User: The target is a PhnB-like domain-containing protein from Enterococcus, possibly just one domain of it: MKQPVTFISVTEHAKKQMDFYVDVFPNTTIQSTTYYDEYPERVLNGQLDLNGTLLYFLEMGPENPVTLGWNLSLFVEMDTEEEFDRIFSALSAEGVVIMGPEAAGSFKKVTWLTDKFGVTWQFVFADK

The starting design is a 63-residue minibinder: MTRAERKAEAFQRAKDLGAAGNLDEALAILEEILKAFAEEGNDNEDLFKRVIFYHHIYEILAR

A model of the two together, with the target as the first chain:
Amino acid sequence: MKQPVTFISVTEHAKKQMDFYVDVFPNTTIQSTTYYDEYPERVLNGQLDLNGTLLYFLEMGPENPVTLGWNLSLFVEMDTEEEFDRIFSALSAEGVVIMGPEAAGSFKKVTWLTDKFGVTWQFVFADK
Amino acid sequence: MTRAERKAEAFQRAKDLGAAGNLDEALAILEEILKAFAEEGNDNEDLFKRVIFYHHIYEILAR
């Protein structure tokens, strides 16, 4: 079996979304982007390397709206409190904070949020 | 006491146990709350999400 890759179908703006993640997350790059012939700004296949984890993107177009559920999320442990605070601030802007930031168990900060593109995240930070 | 009040009290007990480092006991309570939601229906979306998240967090910490 080859390593599975998460494939995210979005309604619109997948290029803006990938550019946003490149700007926010460390070691994150767009590896490739292809577009529909008839819609040269609409992403047919986008490939993002999110700090070593591959995420693929496809735009459905406004004629085929889709909604991501909060019940699928990306869980990320942050290495420093500064990193947690910076990424939380960027991803929560125009998004929805479901919970936190707050302490939980030995984690100093935990949070659950949906970003402005509809992707849901869980971030944690523990002092080492 | 209502069903919602019992779940909220149980959740607070689970959080107190987790804060004290008793993760296995905390997880057992959180799992009983999740079973209650499955059996009784989800009558409190906010509490449901909190229980799910703390269950995830305590599972990770218990490893």
């Amino acid at each position: 079996m080859k390593q599975p890759v998460t494939f995210i179908s979005v309604t619109e703006h997948a290029k803006k979304q990938m550019d946003f993640y490149v700007d926010v997350f460390p070691n994150t790059t767009i590896q490739s982007t292809t577009y529909y012939d008839e819609y040269p700004e609409r992403v047919l296949n986008g490939q993002l390397d999110l700090n070593g984890t591959l995420l693929y993107f496809l735009e459905m177009g406004p004629e085929n709206p889709v909604t991501l559920g909060w019940n699928l999320s990306l869980f990320v442990e942050m290495d420093t409190e500064e990193e947690f605070d910076r990424i939380f601030s960027a991803l929560s802007a125009e998004g929805v904070v479901i919970m936190g930031p707050e302490a939980a168990g030995s984690f100093k900060k935990v949070t659950w949020l949906t970003d402005k593109f509809g992707v849901t995240w869980q971030f944690v930070f523990a002092d080492k | 006491m209502t069903r919602a009040e019992r779940k909220a009290e149980a959740f607070q007990r689970a959080k107190d146990l987790g804060a004290a480092g008793n993760l296995d006991e905390a997880l057992a309570i959180l799992e009983e709350i999740l079973k209650a939601f499955a059996e009784e229906g989800n009558d409190n979306e906010d509490l449901f999400k909190r229980v799910i998240f703390y269950h995830h967090i305590y599972e990770i910490l218990a490893r």

How does it sit?

Expert: Its third helix lies across target strands bearing F75, M99, V110, T111, W112 and Q122, and reaches loops containing W70 and E102 to F107. All structures and outcomes here are computed, with binding judged by a model's interface score rather than measured.

User: What does R50→L/F53→N/Y58→H do to the binder?

Expert: R50 rests on target M99, F53 on M99, V110, T111, W112 and Q122, and Y58 grazes G105. The variant is inferior by the score, with no reliable pose. Putting a small polar residue on that largely hydrophobic patch may hurt, though three substitutions share the blame.

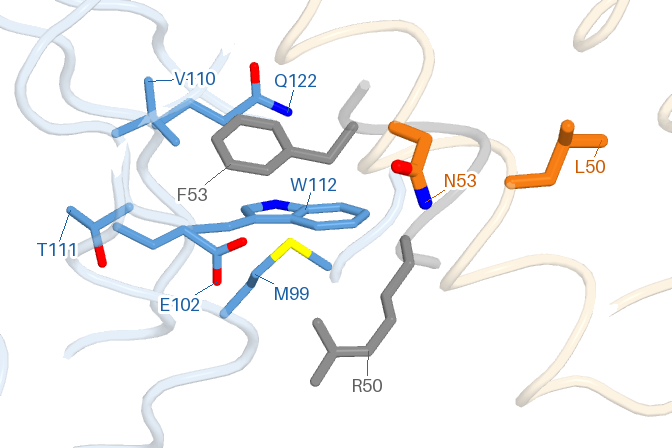
F53→N and R50→L overlaid on the earlier pose near target M99, V110 and W112, with old side chains gray, new ones orange and target residues blue. Each close-up shows one of several predicted models, with close polar atoms joined by dashes; the text counts only contacts that most of the models share.

User: And F53→V alone?

Expert: This replaces only the ring lying against target M99, V110 and W112. Predicted binding is weaker, and the placement becomes uncertain. Valine is hydrophobic but probably too short to span the patch.

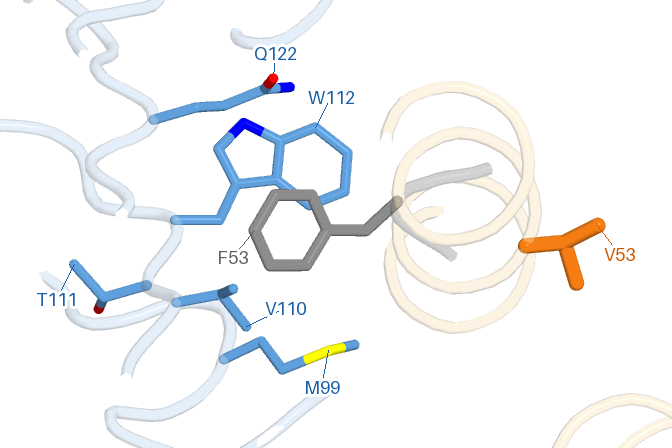
F53→V overlaid on the earlier pose near target M99, V110 and W112.

User: What about G18→P?

Expert: G18, in the first helix, skims target G105. The score is essentially unchanged. Proline skims it too, and binder I57 picks up target F75 without evident benefit. The starting design remains the parent sequence, the best so far.

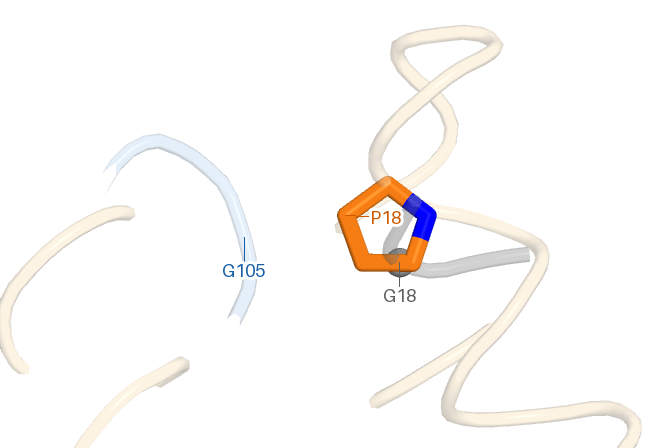
G18→P beside target G105.

User: And A19→L?

Expert: A19 has no steady target contact. The variant is predicted to bind about as tightly as the parent sequence. Leucine reaches target A103, apparently too little to matter, and is not kept.

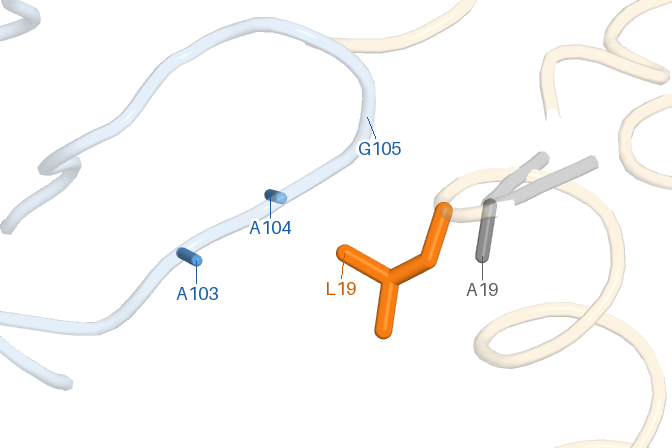
A19→L beside target A103, A104 and G105.

User: How about I52→E/F53→M/Y58→F?

Expert: I52 brushes target W70 and W112, F53 covers the patch around V110, and Y58 grazes G105. By the score this is inferior, and no dependable pose emerges. Flexible methionine may substitute poorly for a flat ring, or glutamate may sit badly beside the tryptophans.

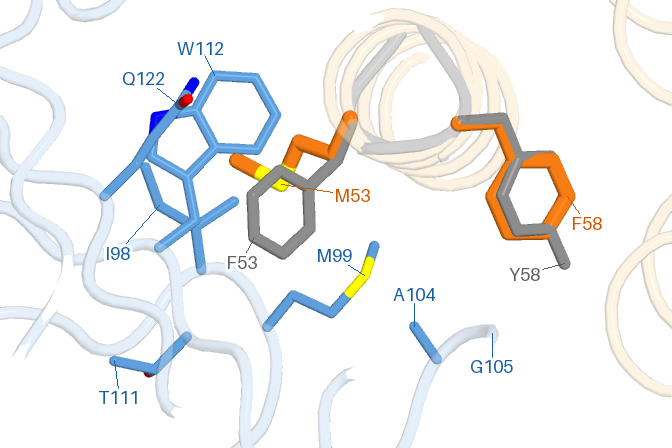
F53→M and Y58→F overlaid on the earlier pose near target M99, G105 and W112.

User: What happens with R50→Q/Y54→M/H56→Q?

Expert: R50 and Y54 both lean on target M99. Y54 also touches A104 and hydrogen-bonds to E102, while H56 hydrogen-bonds to Q122. The variant is predicted to bind more tightly and becomes the parent sequence.

Q50 keeps target M99 and adds a hydrogen bond to the I98 backbone. M54 retains the packing without the E102 bond, and Q56 still bonds to Q122. In the first helix, binder F11 now meets target M99, and binder K15 forms a salt bridge with E102. Engaging this helix may help, but no single substitution can be credited.

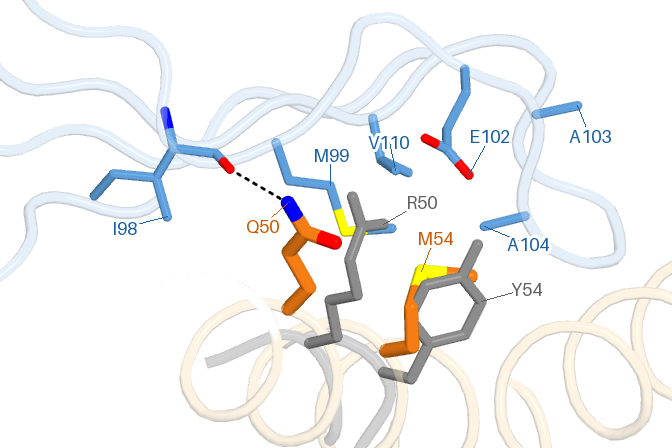
Y54→M and R50→Q near target I98, M99, E102 and A104.

User: And E45→K/F53→L/L61→A?

Expert: E45 makes no steady contact, F53 covers the target's V110 patch, and L61 lies on G105 and F107. Predicted binding is far weaker, without a trustworthy pose. Shrinking two hydrophobic contact residues together probably costs too much packing.

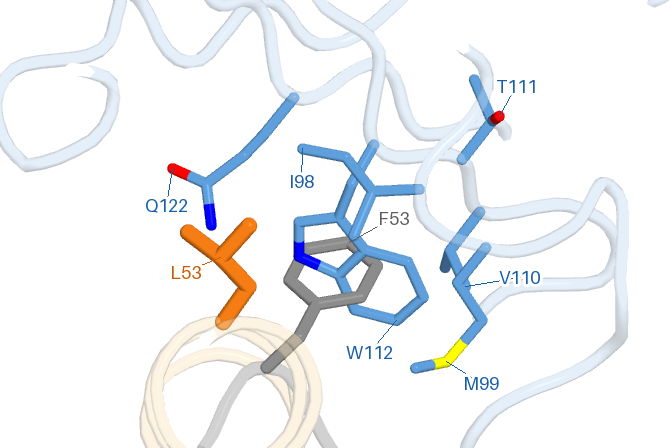
F53→L near target M99, V110 and W112.

User: What does A19→L do in the current parent sequence?

Expert: A19 still lacks a steady partner. The variant is superior by the score, so L19 is carried forward. Leucine now packs against both target A103 and A104. The first helix's new contacts may position it better, which suggests that a substitution's value depends on the surrounding sequence.

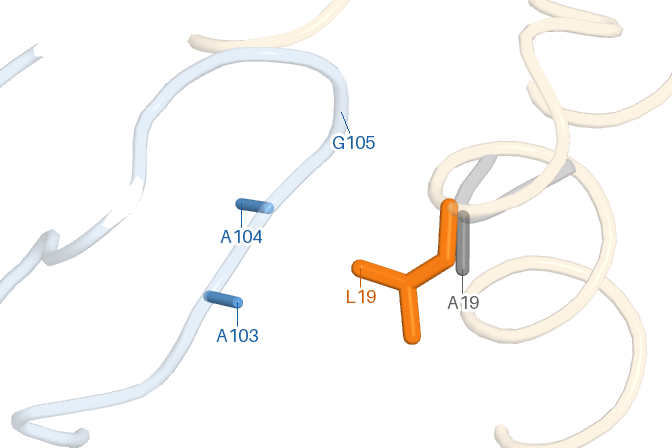
A19→L near target A103, A104 and G105.

User: And E59→G?

Expert: E59, in the third helix, has no lasting target contact. Tighter binding is predicted, and G59 joins the parent sequence. Glycine makes no steady contact either, though binder I52 now settles on target W70. Glycine usually destabilizes helices, and the contacts do not clearly explain this gain.

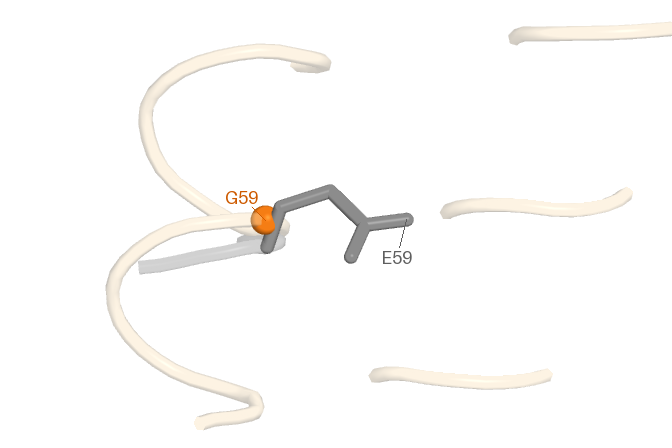
E59→G, with no target residue close enough to draw.

User: What about G18→A/L19→E/I60→M?

Expert: G18 skims target G105, L19 sits on A103 and A104, and I60 on F75. This variant is predicted to bind more weakly. A18 has no steady contact, E19 only brushes G105, and M60 keeps F75. Lost hydrophobic packing on the two alanines is the likeliest cause, though it is not isolated.

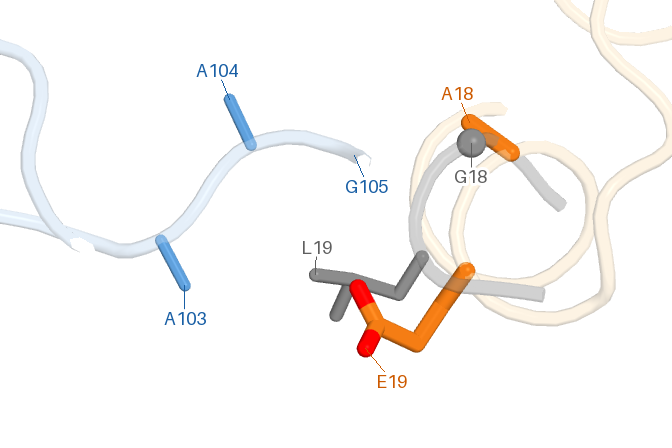
L19→E and G18→A near target A103, A104 and G105.

User: How does Q50→H/I52→K/I57→T fare?

Expert: Q50 bonds to the target's I98 backbone and touches M99, I52 rests on W70, and I57 on F107 and V110. The result is far inferior by the score, with no convincing pose. Two hydrophobic contacts receive polar or charged replacements and the backbone bond may go, so several causes are plausible.

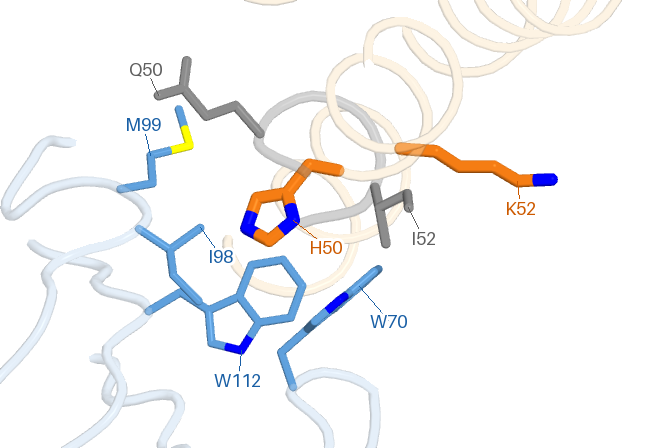
Q50→H and I52→K overlaid on the earlier pose near target W70, I98 and M99.

User: And F11→D?

Expert: F11 packs against target M99. Predicted binding becomes much weaker, and the model cannot place the binder reliably. A short, charged aspartate suits methionine poorly, and losing the ring might also disturb the binder's own helix packing.

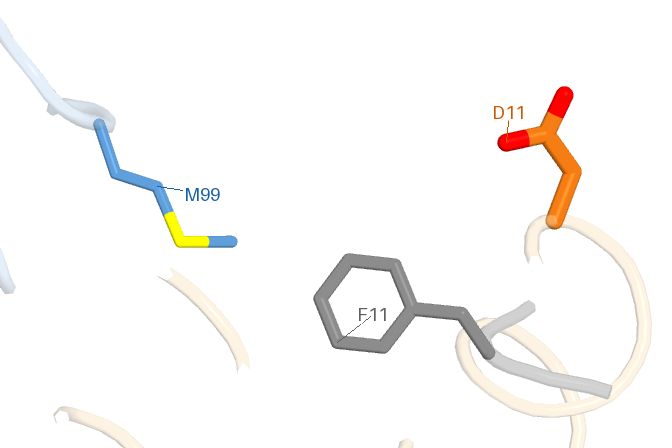
F11→D overlaid on the earlier pose near target M99.

User: What about I52→E/M54→G/L61→E?

Expert: I52 contacts target W70, M54 contacts M99 and A104, and L61 contacts G105 and F107. The score rates this far inferior, and the pose is unresolved. Removing one side chain and placing two charges beside aromatic rings probably strips packing along the helix.

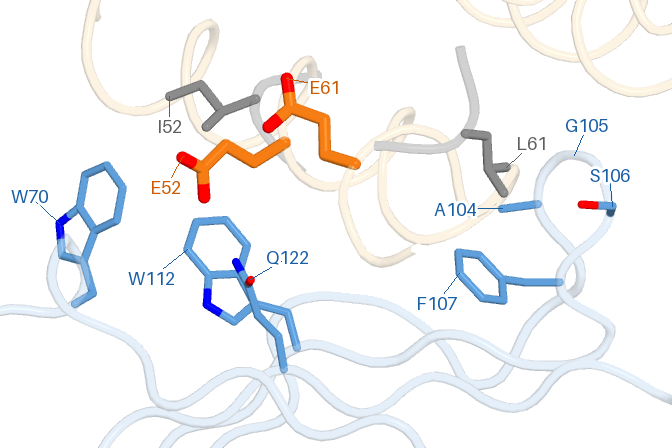
L61→E and I52→E overlaid on the earlier pose near target W70, G105 and F107.

User: And Q50→M alone?

Expert: Q50 touches target M99 and hydrogen-bonds to the I98 backbone. The variant is predicted to bind far more weakly and has no settled pose. Methionine is similar in size but cannot donate that bond, so polarity seems important here. The starting arginine, also polar, supports a pose.

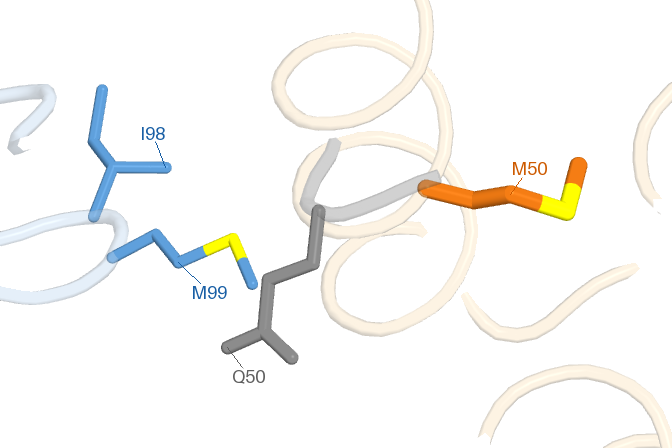
Q50→M overlaid on the earlier pose near target I98 and M99.

User: What does E45→L/I52→T/L61→F do?

Expert: E45 now grazes target W70, I52 packs on it, and L61 lies on G105 and F107. By the score, the variant is far inferior. L45 still only grazes W70, T52 loses steady contact, and F61 keeps F107 but not G105. Binder F48 and K49 gain target W70 and W112 respectively, while binder L19 loses A104. The binder may shift, with the new contacts failing to repay the lost ones.

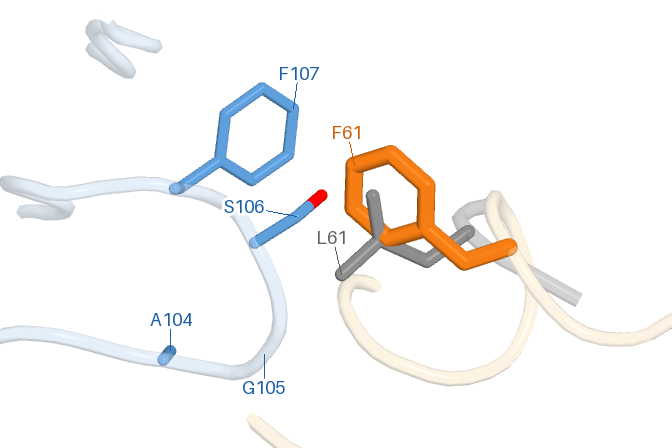
L61→F near target A104, G105, S106 and F107.

User: And K49→S/Q50→F/F53→L?

Expert: K49 lies along target W70 and I98, Q50 bonds to the I98 backbone, and F53 covers the V110 patch. Much weaker binding is predicted, with no credible pose. Serine lacks lysine's reach, phenylalanine cannot make the bond, and leucine is smaller than the ring it replaces. Any of these could contribute.

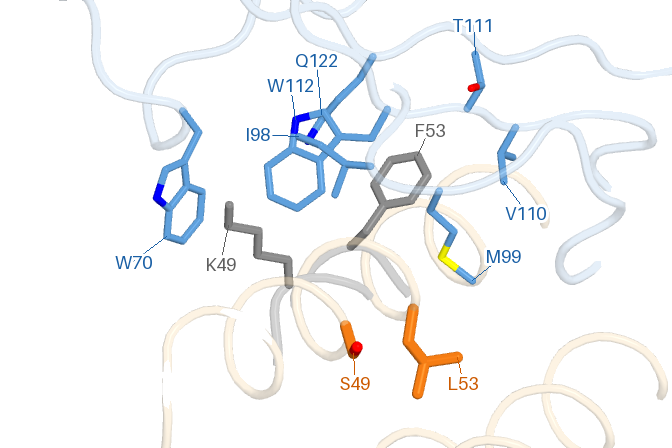
F53→L and K49→S overlaid on the earlier pose near target W70, I98, V110 and W112.

User: Which design is best overall?

Expert: The one carrying A19→L/R50→Q/Y54→M/H56→Q/E59→G is far superior to the start by the score and has a confidently predicted interface: MTRAERKAEAFQRAKDLGLAGNLDEALAILEEILKAFAEEGNDNEDLFKQVIFMHQIYGILAR

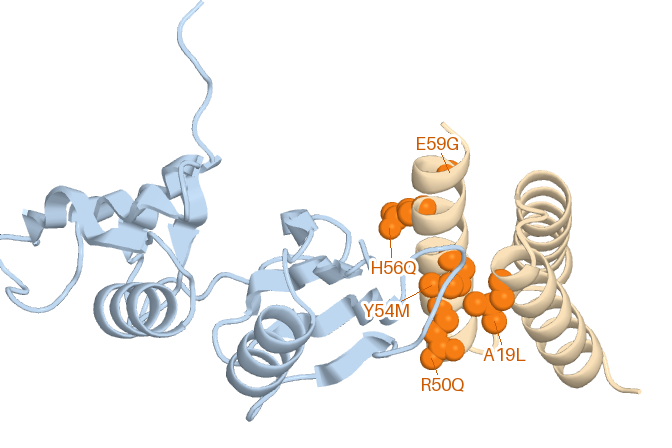
The final complex, with the target pale blue, the binder pale orange and side chains differing from the start as orange spheres.

User: What does this target want from a binder?

Expert: The predictions favor a hydrophobic helix face centered on binder F53, whose ring covers target M99, V110, T111, W112 and Q122. Single substitutions also support a polar hydrogen-bond donor at binder position 50, with glutamine reaching the target's I98 backbone, and a large hydrophobic residue at 11 against target M99. Leucine at binder position 19 helps on target A103 and A104, but only in the improved sequence. Glycine at binder position 59 is favored for unclear reasons.

With less direct evidence, they favor hydrophobic binder residues I52 on target W70, M54 on M99 and A104, I57 on F107 and V110, I60 on F75, and L61 on G105 and F107. Binder K49 adds packing on target W70 and I98, while binder K15 and Q56 make polar links to target E102 and Q122.

The predictions argue against shrinking binder F53, making position 50 nonpolar, or placing charges at the hydrophobic contacts.